# Nanobody design review: a Chitinophaga lyase family enzyme

The target was a catechol 2,3-dioxygenase-like lactoylglutathione lyase family enzyme from Chitinophaga.

Target sequence: MKLNHANLPVPDVPALRDFFVQYFHFTVLAAPAPDKFVVLRDDAGFILNLMQAKESPEESGYPRNFHIGFFVDTPEQVRAQYAALNAAGIRTGDMEELRRGGFSSVTFYCHAPGGLLVEVSSQS

Starting nanobody, numbered sequentially along the chain: QVQLVESGGGLVQPGGSLRLSCVASGFISSPHDMNWFRQAPGKEREFVAGVTRTGVYTYYADSVKGRFTVSRDDAKNTVYLQMNSLKPEDTGVYYCKRNGKFGEPPLWGQGTQVTVSS

All structures and binding outcomes described here were predicted computationally, and none was measured in an experiment.

## CDR2 and the target helix

The first candidate carried Y57F in CDR2, where the tyrosine lay against target R79. It was a better predicted binder than the starting design and became the baseline. F57 kept that contact and added target A83, suggesting that a ring without the hydroxyl sat more snugly on the helix.

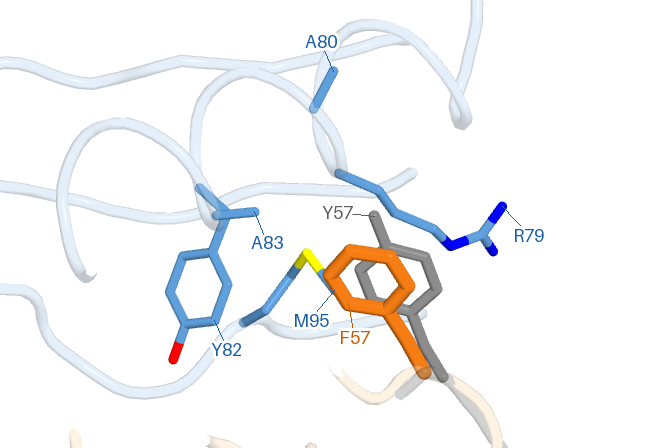
Y57F beside target R79 and A83, with the old side chain in gray, the new one in orange and target residues in blue. Only one of the repeated predictions is pictured each time, with dashes for its possible hydrogen bonds; the text counts only contacts that most of the models share.

F57S replaced the ring on target R79 and A83 with a small polar side chain. This gave a far poorer predicted binder, and F57 stayed. The complex could not be modelled reliably, but serine probably left too little nonpolar surface to cover the helix.

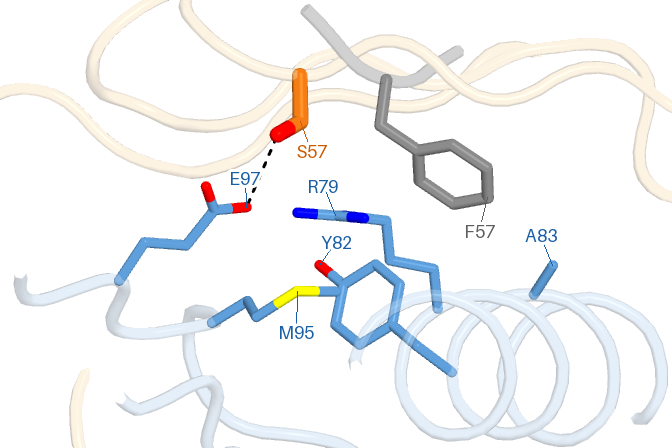
F57S with target R79, Y82 and A83.

T52E and Y59N came together in CDR2. T52 had grazed target Y82 and M95, while Y59 rested on target Y82, A83 and N86. The candidate was a much poorer predicted binder than the baseline. Its placement was uncertain, and either a charge near nonpolar groups or the lost ring could have been responsible.

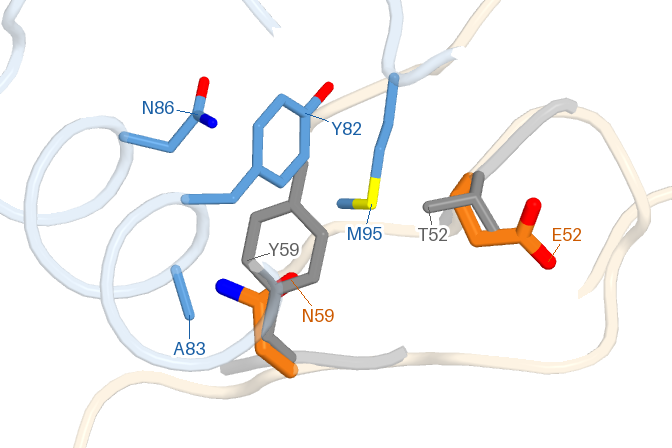
T52E and Y59N with target Y82, A83, N86 and M95.

## Target Y82 and the loop around D94

D33N in CDR1 was paired with F57A, which removed the ring from target R79 and A83. Binder D33 had hydrogen-bonded to target Y82, to the backbone of M95 and, through its own backbone, to D94, whose negative charge lay close by. The pair made a far poorer predicted binder. No dependable pose emerged, and any relief of charge repulsion could not be separated from the loss of the ring.

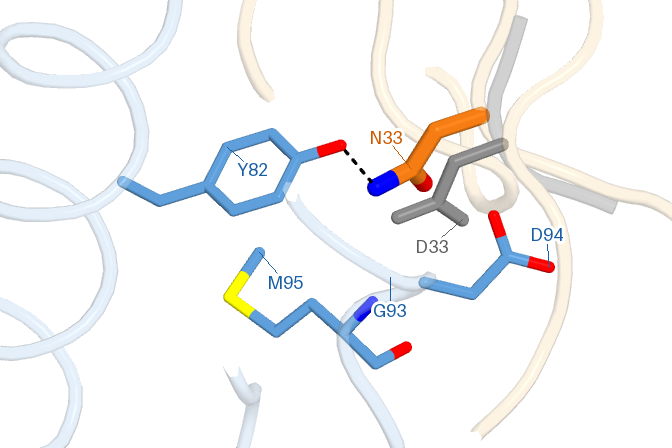
D33N with target Y82, D94 and M95.

N99T altered a CDR3 asparagine that hydrogen-bonded to target Y82 and T92 and lay against G93 and D94. The result was a much poorer predicted binder. It had no settled pose; the shorter, branched threonine probably could not bridge the same partners as the amide.

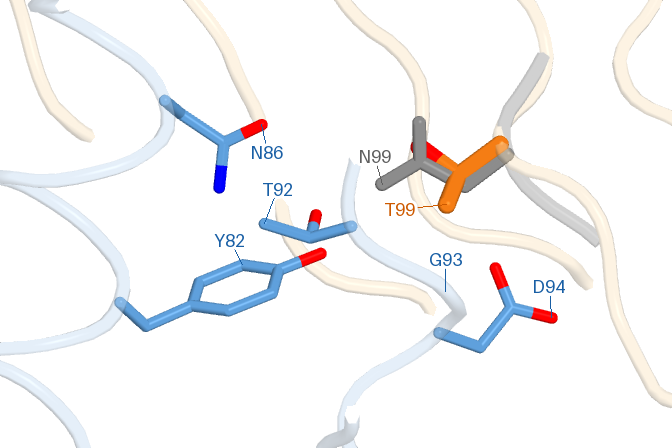
N99T overlaid on the baseline pose, with target Y82, N86 and T92.

N99Y changed the same hydrogen-bonding residue, alongside G100E at a glycine whose backbone bonded to that of target D94. Together they produced a far poorer predicted binder. The binding geometry was unresolved, leaving crowding by tyrosine and repulsion between glutamate and target D94 as possible causes.

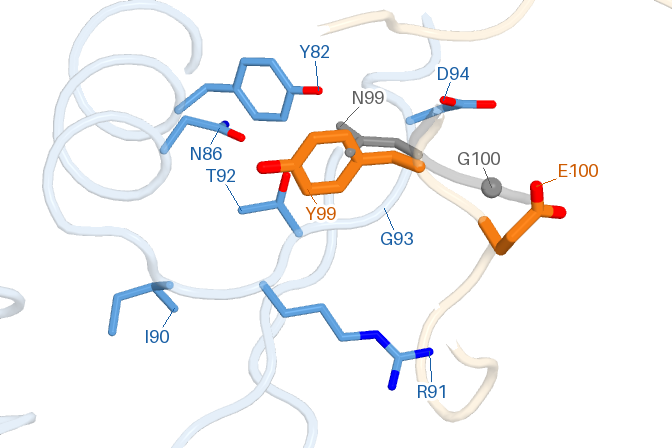
N99Y and G100E overlaid on the baseline pose, with target Y82, T92 and D94.

D33G removed the binder side chain that bonded to target Y82 and M95 and sat near the like charge of D94. This candidate was a much poorer predicted binder. It could not be placed with confidence, which suggested that the aspartate's hydrogen bonds outweighed any repulsion, although glycine may also have loosened CDR1.

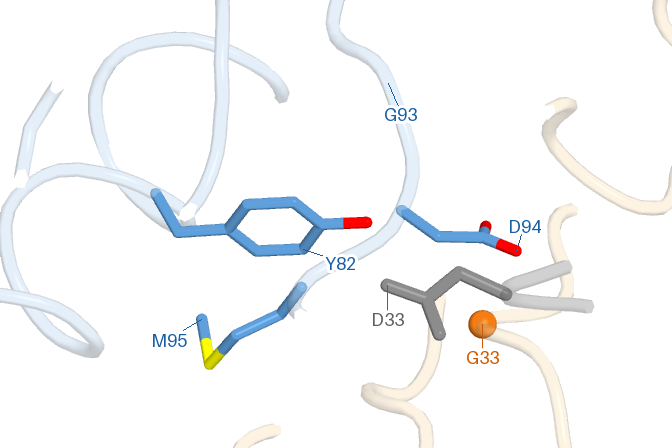
D33G with target Y82, D94 and M95.

R53V removed a CDR2 salt bridge to target E96, while P106Q replaced a CDR3 proline resting on target R91. The combination was a far poorer predicted binder, leaving Y57F as the only retained edit. Without a reliable pose or either edit alone, the cost could not be assigned to the charge or the proline.

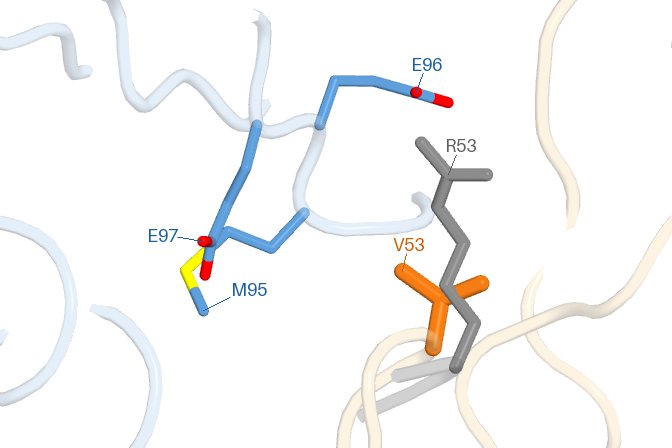
R53V overlaid on the baseline pose, with target M95, E96 and E97.

## CDR3 and the target strands

F102I changed the CDR3 residue that lay on target Y109 and L117. It yielded a better predicted binder and joined Y57F in the baseline. I102 kept both contacts and reached target H111, so a branched aliphatic group may have fitted this patch more closely. Elsewhere, target N86 gained a hydrogen bond from binder N99 and lost contact with framework residue F47.

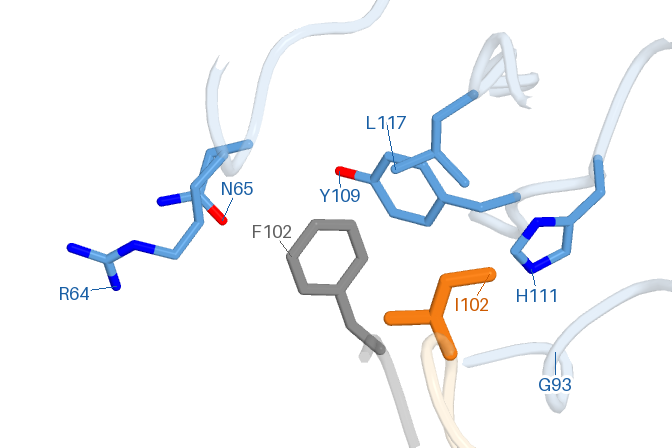
F102I with target Y109, H111 and L117.

I102K put a charge where isoleucine touched target Y109, H111 and L117. A far poorer predicted binder resulted, so I102 remained. Lysine held only target Y109, although binder N99 gained contact with target G93. The patch appeared to prefer a nonpolar partner.

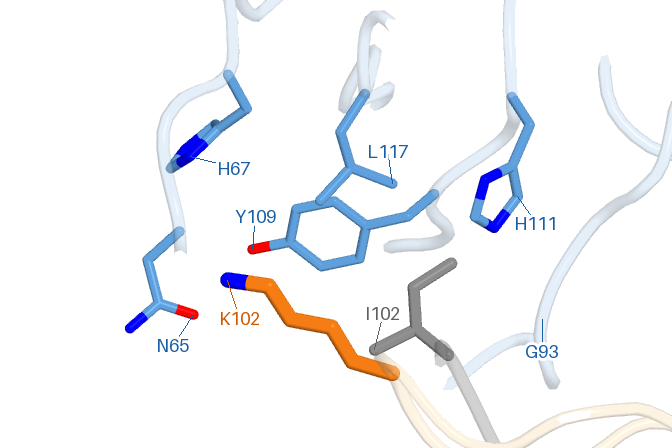
I102K with target Y109, H111 and L117.

## The centre and rim of the interface

T52I and R53K were combined in CDR2, where T52 brushed target Y82 and M95, and R53 touched target D94 and formed a salt bridge with E96. The candidate was a better predicted binder, and both edits entered the baseline. I52 packed against target Y82 and M95, while K53 preserved the arginine's contacts. Fuller nonpolar packing was a plausible reason, but neither edit was tested alone.

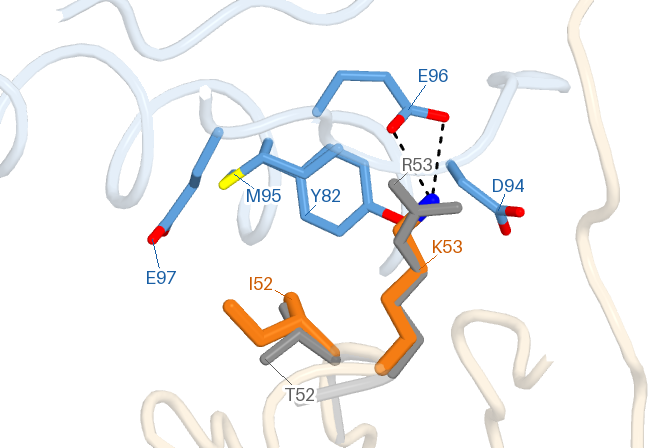
T52I and R53K with target Y82, D94, M95 and E96.

F57I replaced the ring on target R79 and A83, and N99D replaced the amide bonded to target Y82, N86 and T92. This was a much poorer predicted binder than the baseline. No trustworthy pose was found. Aspartate lacks the amide's hydrogen-bond donor and isoleucine lacks a flat face, and either loss might have mattered.

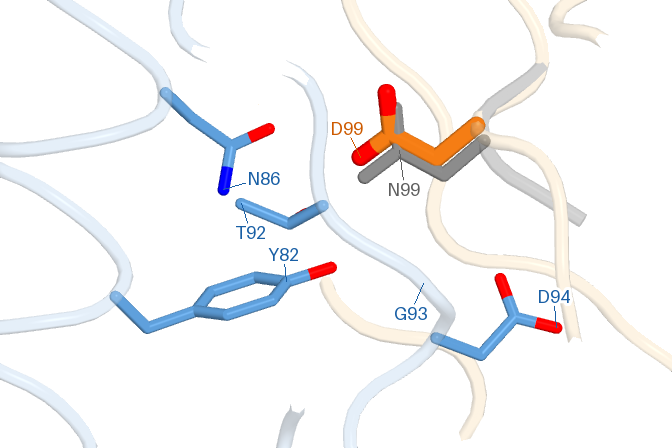
N99D overlaid on the baseline pose, with target Y82, N86 and T92.

T54S changed a CDR2 residue with no consistent target contact, and K101R a CDR3 residue that skimmed target G93 and D94. The candidate was a comparable predicted binder, and neither edit was kept. S54 hydrogen-bonded to target E97 and R101 remained peripheral, so the added bond brought no evident net benefit.

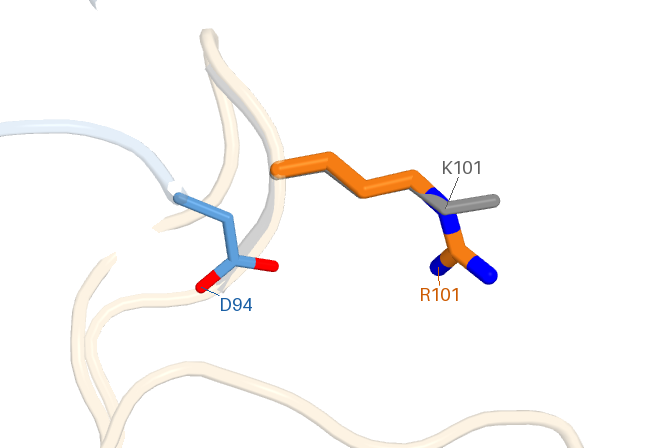
K101R with target D94.

G100I added a branched side chain where the binder's backbone hydrogen-bonded to target D94. It made a far poorer predicted binder. I100 lost those bonds and only grazed target T92, G93 and D94, although binder I102 gained contact with G93. Glycine probably allowed the two backbones to approach closely.

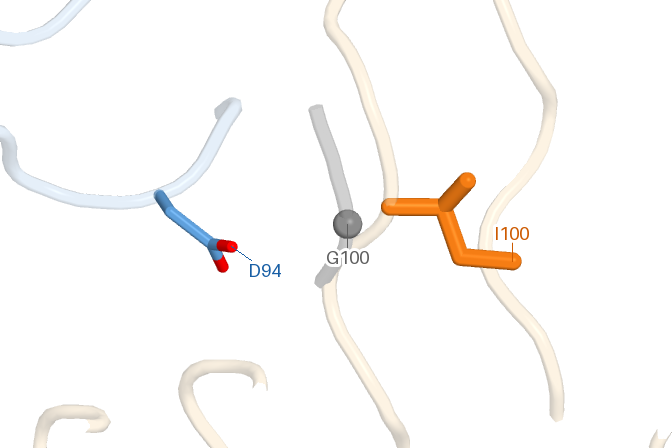
G100I with target D94.

D33W placed a large ring at the CDR1 position bonded to target Y82, D94 and M95. The outcome was a much poorer predicted binder. W33 lay on target Y82, A83 and N86 without the old hydrogen bonds. Binder I52 and Y59 both lost target Y82, and K53 lost its salt bridge, suggesting that tryptophan displaced its neighbours.

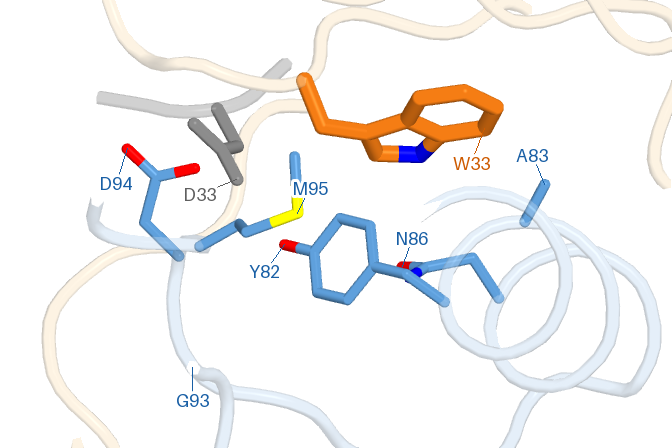
D33W with target Y82, A83, N86 and D94.

## The CDR2 flank

V56S edited a binder position with no lasting target contact. As a predicted binder it was about level with the baseline, which stayed unchanged. S56 only brushed target E97, consistent with a position that contributed little.

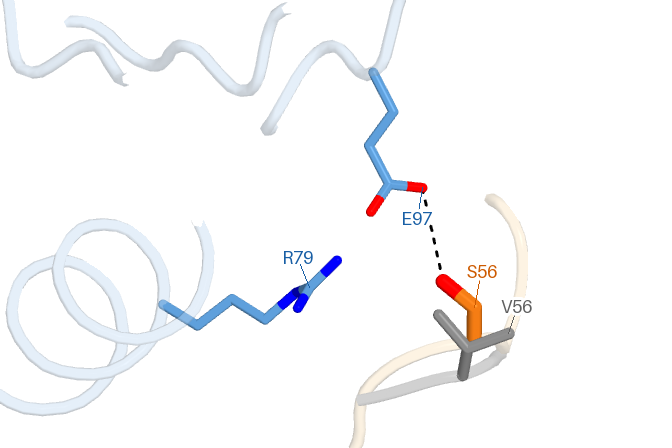
V56S with target R79 and E97.

V56T changed that same position, together with F57G at the ring on target R79 and A83. The pair gave a far poorer predicted binder. Neither new residue engaged the target steadily, and binder I102 lost target H111. Given the two earlier serine edits, the missing ring was the likelier cause, though this candidate did not isolate it.

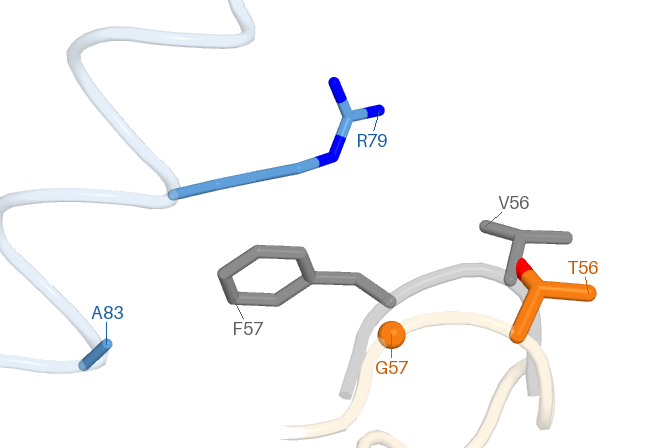
V56T and F57G with target R79 and A83.

I52V shortened the side chain on target Y82 and M95, and Y59S removed the ring on target Y82, A83 and N86. This was a poorer predicted binder and was not adopted. V52 kept its partners, whereas S59 merely grazed target A83. Binder N99 lost its bond to target N86 but gained packing on T92 and G93; binder F47 gained target N86, and I102 lost target H111. Reduced coverage of the helix may explain the result, but the edits were not separated.

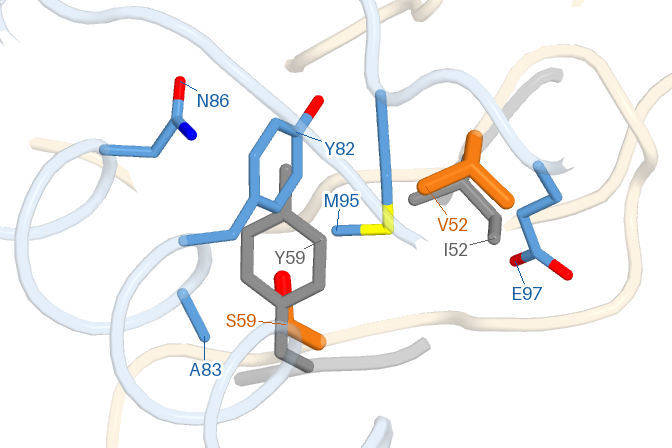
I52V and Y59S with target Y82, A83, N86 and M95.

## The whole interface

The best design carried T52I, R53K, Y57F and F102I. It was a far better predicted binder than the starting nanobody, and its interface was modelled with confidence.

Final sequence: QVQLVESGGGLVQPGGSLRLSCVASGFISSPHDMNWFRQAPGKEREFVAGVIKTGVFTYYADSVKGRFTVSRDDAKNTVYLQMNSLKPEDTGVYYCKRNGKIGEPPLWGQGTQVTVSS

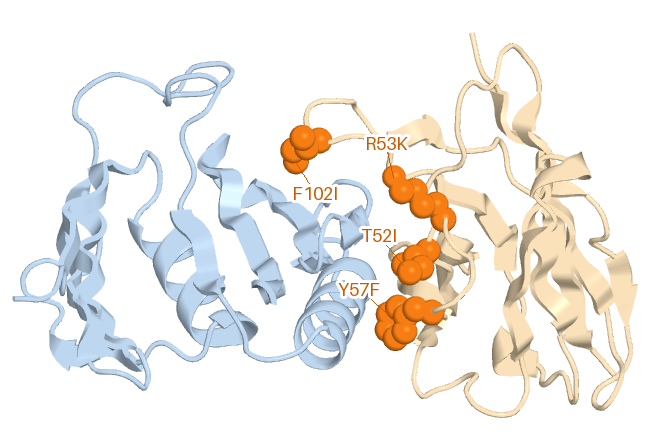
The final complex, with the target in pale blue, the binder in pale orange and side chains that differ from the start as orange spheres.

The predictions favored a compact polar centre on the binder: D33 and N99 hydrogen-bonding to target Y82 and the nearby loop, and G100 bringing its backbone against target D94. Around it they favored nonpolar packing, with phenylalanine at binder position 57 on target R79 and A83, and isoleucine at 102 on target Y109, H111 and L117. Paired edits gave less direct support for an aliphatic residue at 52, an aromatic ring at 59 and a positive charge at 53 facing target E96. Binder positions 54, 56 and 101 tolerated modest changes. The predictions argued against a small residue at 57, lysine at 102, added bulk at 33 or 100, and removal of the hydrogen-bonding groups of D33 and N99.